Side-chain replacements in a nanobody against acetyl-CoA synthetase

The target, acetyl-CoA synthetase from Desulfococcus sp. 4484_242 (possibly one domain of it): MKLNLSNADQVRAAFEVIMKNAGKVAPRENIVGTLLSPMVPPGQECIIGMIRDTQFGPVIMFGLGGIFVEVLKDVSFRVAPLADEDIDEMIREIKGYKILTGVRGEKAKDIESIKGVLAKLSEIVIDNPEINELDLNPVIVHEKGLSIVDSRVLIG

The starting nanobody: EVQLQASGGGLVQAGGSLRLSCAASGSNFSIVSTAWYRQSPGKERELVAKSIGGRTIYADSVKGRFTISNDAAKNTVDLQMNSLKPEDTAVYYCNAFVIVYYPGGYSFRDVWGQGTQVTVSS

Predicted starting complex, target first:
């Protein structure tokens, strides 16, 4: 399935397709994954994830992908549902925030699209308690819009 | 590998205080949540306090007396226990839910420390 996602509405549509297919192909472990062909302009790699905590419910994670997560461990997280303040704080809290804003000749990335994805994801995971884990990695954030290159959802 | 090390238990008289501390160590991890559990003989392990992203919850039996706090820079979580009662006597366990990083990805892990005995005498 090929998707070039540039806003929160496109992300919601992709999640709904994934959710329908998960019901049809849920394995014994209820692990569902999708791989979308990357047809993407250049941008800043990010990750967005969710894990369901037994006491607090869904916990949503944000970070810059690749070496920023793997080496620098630069991630933030908040308990859903996410208020607007939670979303703002999640994004500004990462140490790599400055990369998103564009400094000294670099163009800013579309932070509003990131906020849209976080808000929609918060809504989806609250409304669908059967989702235990979700991983959007990588998400490529452009000057306008973003593209979700790979996604994984664990049902059960 | 991520490890938790608890300390601070001991014997204390009713009405007294103790501070438990739990240090996380290892490489390539980040803490998502921290918690303290306890287990009295013959009973199931129960949640005492848990913290995620600035939110906290406490068991009803300890609200107002116990405080969980953490220091992300030092990877520690503490449980300040005040106004202790004999019924608080238990083995206390610290717990963390962590992200473990590896080339190409990450995974979530549930990590438990060794228990530390708290005994409250009347």

The target site combines nonpolar strand residues (I47, I51, V59, M61, F77, V79) with a loop carrying D53, Q55 and F56. It also includes helical V69 and E70, nearby K73 and V75, and the acidic D135. The nanobody's CDR2 meets the F56 loop, while CDR3 reaches across the strands to the helix. Numbering is sequential along each chain and follows no antibody scheme. Every structure and change in binding here comes from prediction, not measurement.

1. What happens when the nanobody takes S27D, N28L and G104N together? In CDR1, S27 has no lasting contact and N28 grazes target K73, while G104 in CDR3 makes a backbone hydrogen bond to target E70. The variant ranks lower, leaving the starting design as the current lead. It cannot be placed reliably on the target, so contacts offer no explanation. CDR3 may need glycine's flexibility, but any of the replacements could be responsible.

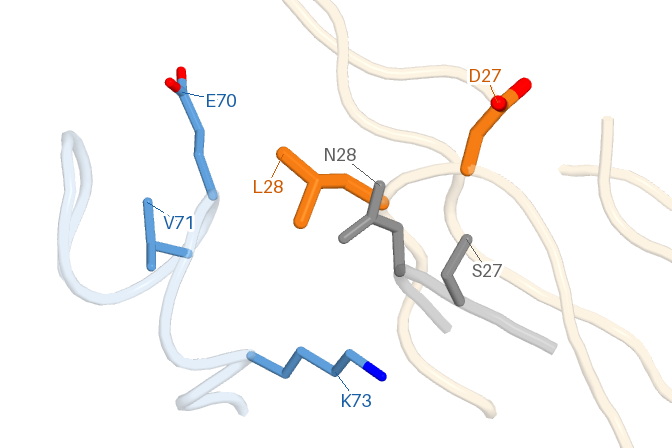
N28L and S27D near target E70, V71 and K73, with old side chains gray, new ones orange and target residues blue. Dashes in these pictures mark polar contacts in a single prediction; the text counts only contacts that most of the models share.

2. How about S33T, Y101F and D110Y? Neither S33 in CDR1 nor D110 in CDR3 holds a contact, and Y101 in CDR3 lies against target V69, E70 and K73. This variant ranks far higher and becomes the current lead. F101 keeps the same partners, T33 brushes target D53 and F56, and Y110 hydrogen-bonds to D53, although binder I52 loses D53 and binder R55 loses F56. Exchanging an acid for a hydrogen-bond donor near an aspartate plausibly helps, but the credit cannot be divided.

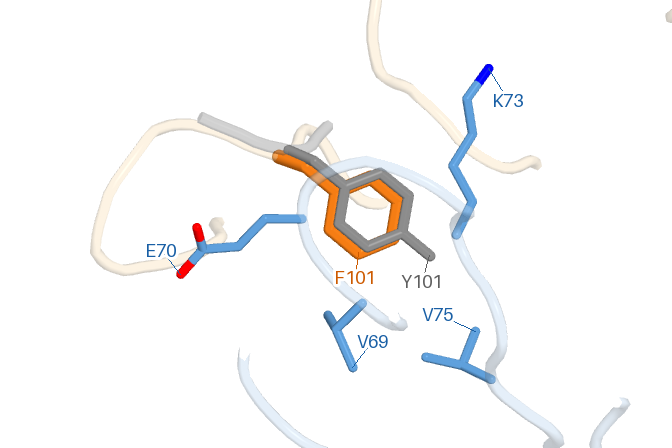
Y101F with target V69, E70, K73 and V75.

3. What do T33L, F97P and F108M do? T33 lightly touches target D53 and F56, and both CDR3 phenylalanines rest on target I51. The result ranks far lower. M108 reaches target M50, I51, M61 and F77, but L33 has no stable partner and P97 hardly meets I51. Binder I52 also loses target V79, F101 loses K73, and G104 loses its bond to E70. Proline, which restricts the backbone, may distort CDR3 from its base.

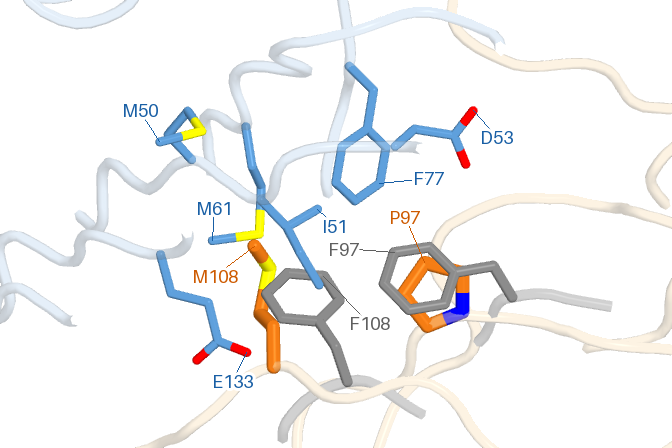
F108M and F97P among target M50, I51, M61 and F77.

4. Does moving a methyl branch matter, as in I52L? This CDR2 isoleucine sits against target F56, V59 and V79. The variant ranks about level with the current lead and is not kept. Leucine meets the same residues, suggesting that either shape suits this nonpolar patch. Elsewhere, binder R55 regains target F56 while binder Y110 loses its bond to D53.

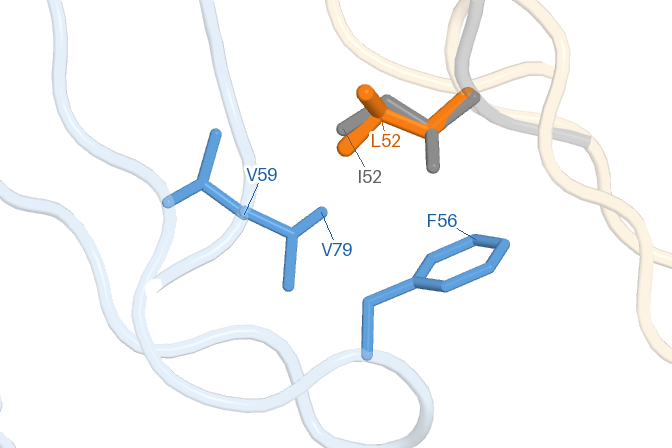
I52L beside target F56, V59 and V79.

5. Where do F101D, P103I and Y106L, all in CDR3, leave the design? F101 contacts target V69, E70 and K73, and P103 skims E70. Y106 covers target I47, M61 and D135 and hydrogen-bonds to that aspartate. The variant ranks far lower, with no dependable model of the complex. Losing both rings and putting an acid near target E70 are likely costs, though neither is tested separately here.

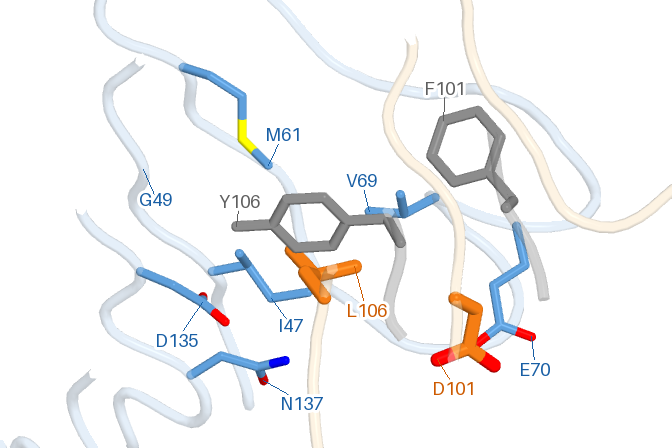
Y106L and F101D with target I47, M61, V69, E70 and D135.

6. What does an added hydroxyl do in F97Y? Binder F97 leans on target I51. With tyrosine, the design ranks lower. The ring still meets I51, but binder Y110 no longer bonds to target D53. Perhaps the longer, more polar side chain fits poorly beside I51 and disturbs its neighbours.

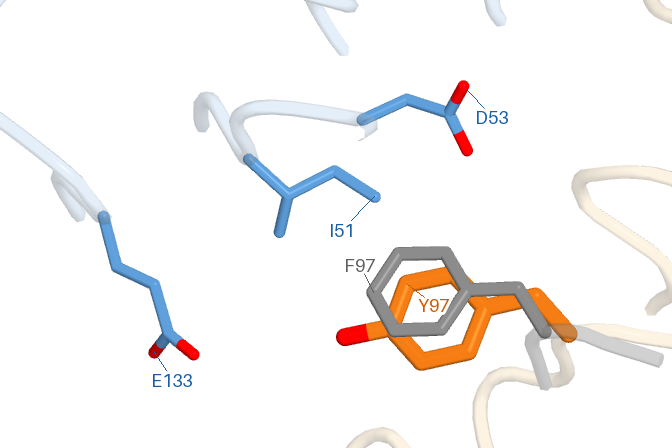
F97Y near target I51, D53 and E133.

7. How do T33G, F108L and Y110H fare? T33 grazes target D53 and F56, F108 rests on target I51, and Y110 bonds to D53. Together they rank lower. G33 brushes F56, L108 retains I51, and H110 keeps the bond while also pressing against target D53, Q55 and F56. However, binder K50 loses its hydrogen bond to Q55, and binder I99 shifts from target M61 to F77. These disturbances may outweigh the contacts that histidine adds.

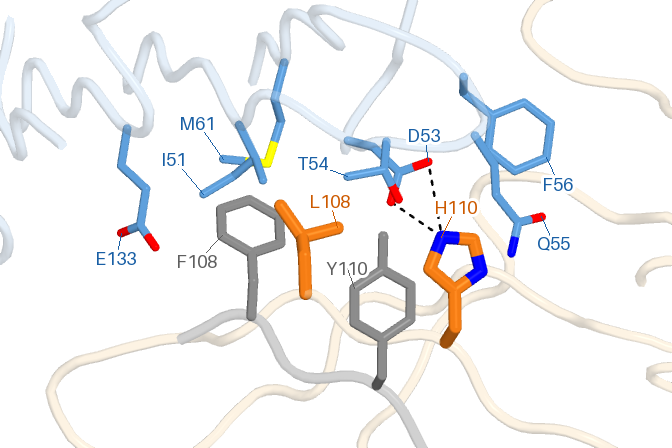
Y110H and F108L with target I51, D53, Q55 and F56.

8. What about Y106V alone? The tyrosine lies across target I47, M61 and D135 and hydrogen-bonds to D135. The variant ranks lower. Valine makes only glancing contact with target I47 and V69. It seems too short to cover this surface, and its side chain has no donor to offer the aspartate.

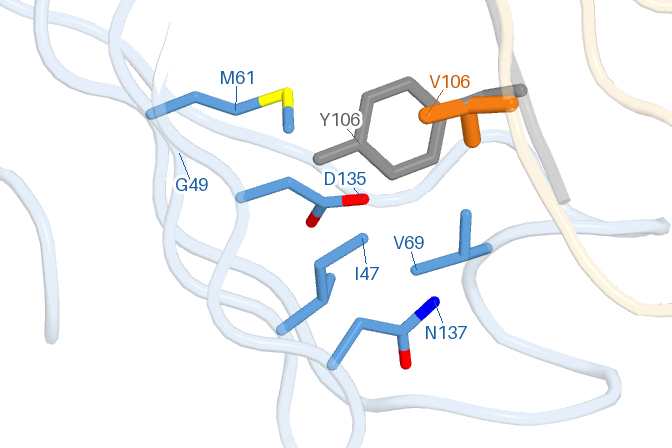
Y106V with target I47, M61, V69 and D135.

9. What follows from I52F, I57V and F101V? In CDR2, I52 meets target F56, V59 and V79, and I57 meets Q55 and F56. Binder F101 lies against target V69, E70 and K73. This combination ranks far lower, and its position on the target is uncertain. Crowding at 52 or lost coverage at 57 and 101 could be the cause, but there are no trustworthy contacts to decide it.

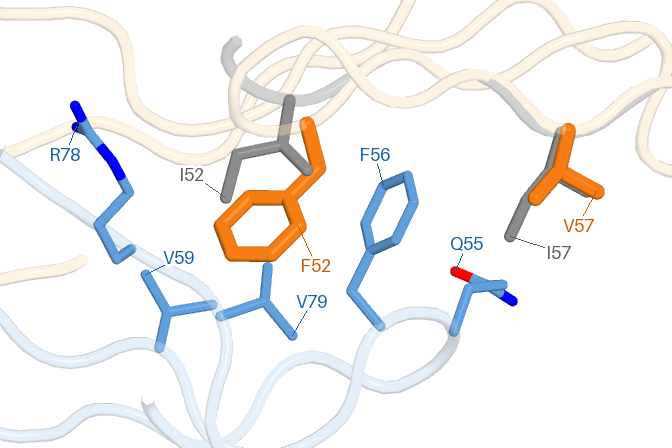
I52F and I57V, laid onto the earlier design's pose, near target Q55, F56, V59 and V79.

10. What is the effect of S30V in CDR1? The serine only just reaches target K73. The variant ranks higher and takes over as the current lead. Valine settles against target K73 and V75, and binder R55 regains target F56. A lysine's stem is hydrocarbon, so K73 and V75 probably form a surface that suits a small nonpolar group better than a hydroxyl.

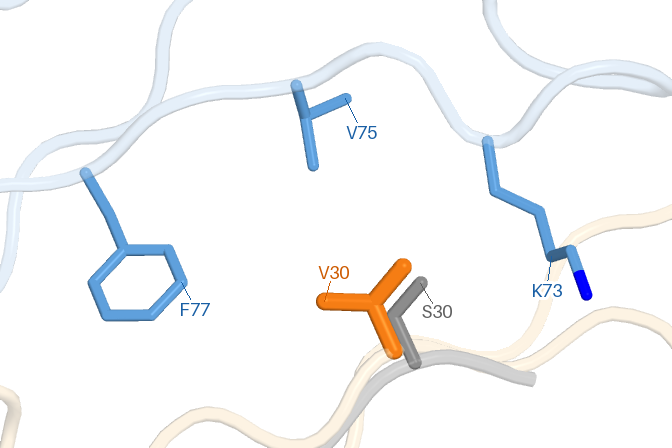
S30V beside target K73, V75 and F77.

11. Does G105S make a difference? This CDR3 glycine has faint contact with target E70 and N137. The ranking is essentially unchanged, and glycine stays. Serine merely brushes E70, so its side chain apparently finds little to do.

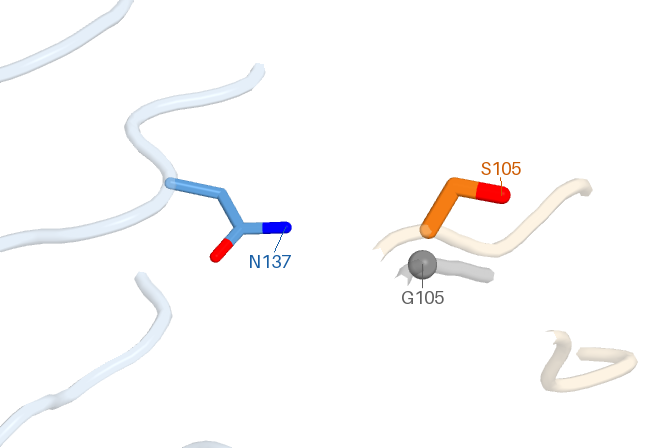
G105S near target N137.

12. What if V32M, T33S and G105P come together? In the current lead, V32 in CDR1 contacts target F77, T33 now rests on target F56, and G105 skims target E70 and N137. The design ranks far lower. M32 spreads over target I51, V59 and F77, but S33 and P105 hold no contact. Binder V30 and I99 gain F77 and F108 gains E133, while I52 loses F77, I99 loses M61 and F101 loses V75. Methionine may displace its neighbours, or proline may strain CDR3.

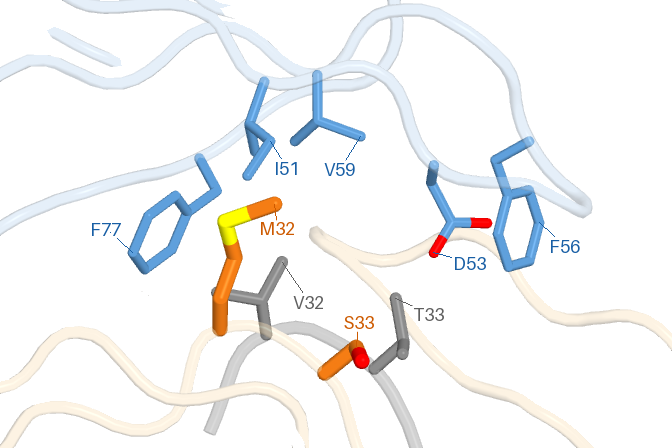
V32M and T33S with target I51, F56, V59 and F77.

13. How does the design respond to R55G, F101L and Y110F? R55 in CDR2 lies along target F56 and V79, F101 now contacts target V69, K73 and V75, and Y110 bonds to target D53. It ranks far lower. G55 scarcely reaches F56, L101 keeps V69 and K73 but loses V75, and F110, lacking the hydroxyl, has no lasting partner. Each replacement removes an interaction, and the losses may add up.

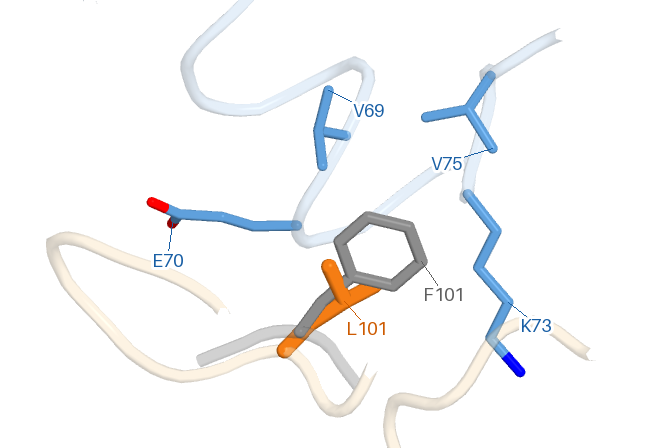
F101L with target V69, E70, K73 and V75.

14. What comes of T33S and F101Y, which restore starting residues, together with F97I? T33 touches target F56, F97 touches I51, and F101 touches V69, K73 and V75. The variant ranks lower. S33 loses its contact, I97 only grazes target I51 and D53, and Y101 meets E70 and K73 but neither valine. Binder I52 also loses target F77 and V79, and G104 loses its bond to E70. Poorer nonpolar packing is a likely reason, though no single replacement can be blamed.

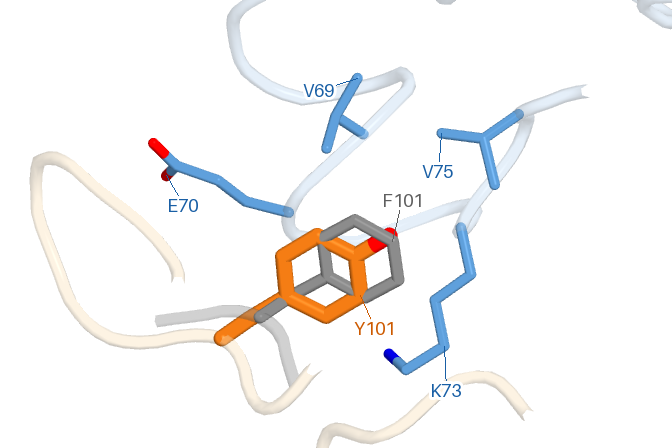
F101Y with target V69, E70, K73 and V75.

15. What does a positive charge bring in S107R? This CDR3 serine has no consistent contact with the target. The variant ranks much the same and is not carried forward. Arginine finds no partner either, presumably because the position faces solvent.

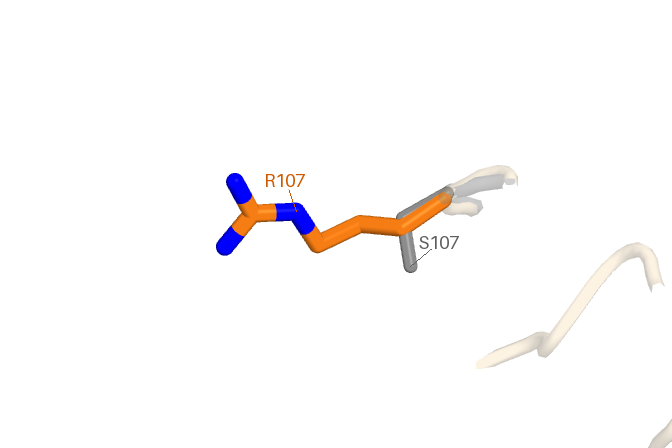
S107R, with no target residue close enough to be drawn.

16. How does F97L compare? The phenylalanine sits against target I51. With leucine the design ranks higher and becomes the current lead. L97 keeps I51, binder F108 adds target M50 and M61, and binder N28 gains a hydrogen bond to the backbone of target E70. A smaller side chain may let the loops settle closer. Shape probably matters too, since isoleucine and proline, tried only alongside other replacements, hardly reach I51.

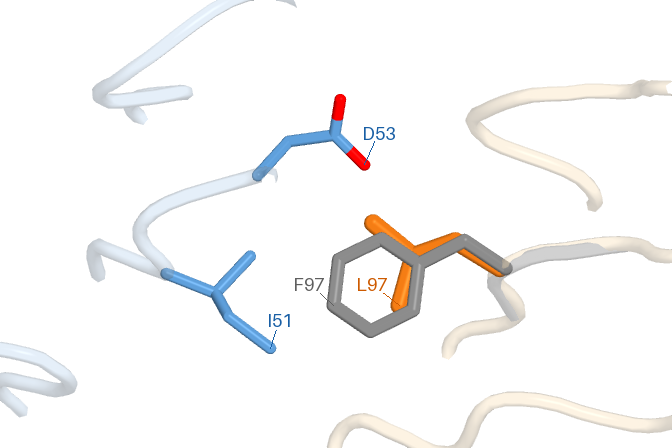
F97L beside target I51 and D53.

The best design overall carries S30V, S33T, F97L, Y101F and D110Y. It ranks far higher than the start, and its interface is predicted with confidence.

Its sequence: EVQLQASGGGLVQAGGSLRLSCAASGSNFVIVTTAWYRQSPGKERELVAKSIGGRTIYADSVKGRFTISNDAAKNTVDLQMNSLKPEDTAVYYCNALVIVFYPGGYSFRYVWGQGTQVTVSS

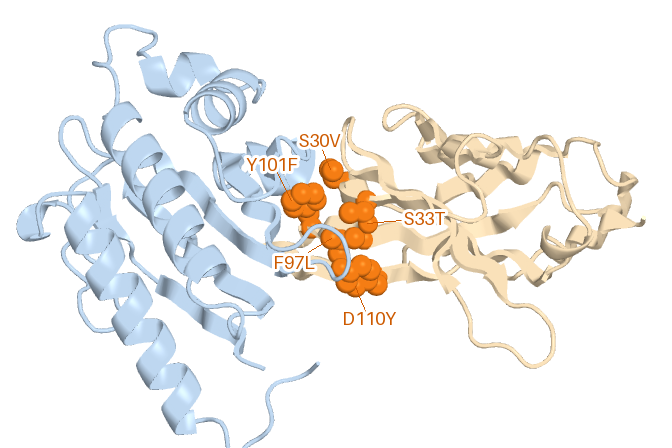
The final complex, with the target pale blue, the nanobody pale orange and side chains that differ from the start as orange spheres.

So what does this target want from a binder? The predictions favor well-fitted nonpolar side chains across its strands and beside its helix. Binder V30 against target K73 and V75, and L97 against I51, each have the support of a single replacement. At binder position 52, isoleucine or leucine suits target F56, V59 and V79. Binder V32 covers F77, while I99 and F108 share M61. Phenylalanine appears preferred at 101, although that evidence comes only from combined replacements.

Around this surface, the predictions favor hydrogen-bond donors facing the target's acids. Binder Y106 supplies both a ring and a bond to D135, Y110 bonds to D53, K50 forms a salt bridge with D53, and N28 and the G104 backbone engage E70. Binder T33 and I57 rest on the neighbouring target F56.

The predictions disfavor valine at 106 and tyrosine at 97. Less directly, they count against new prolines in CDR3 and against losing the ring at 101. The replacements tried at 105 and 107 bring no gain, and a side chain that reaches more of the target is not enough when established contacts are lost around it.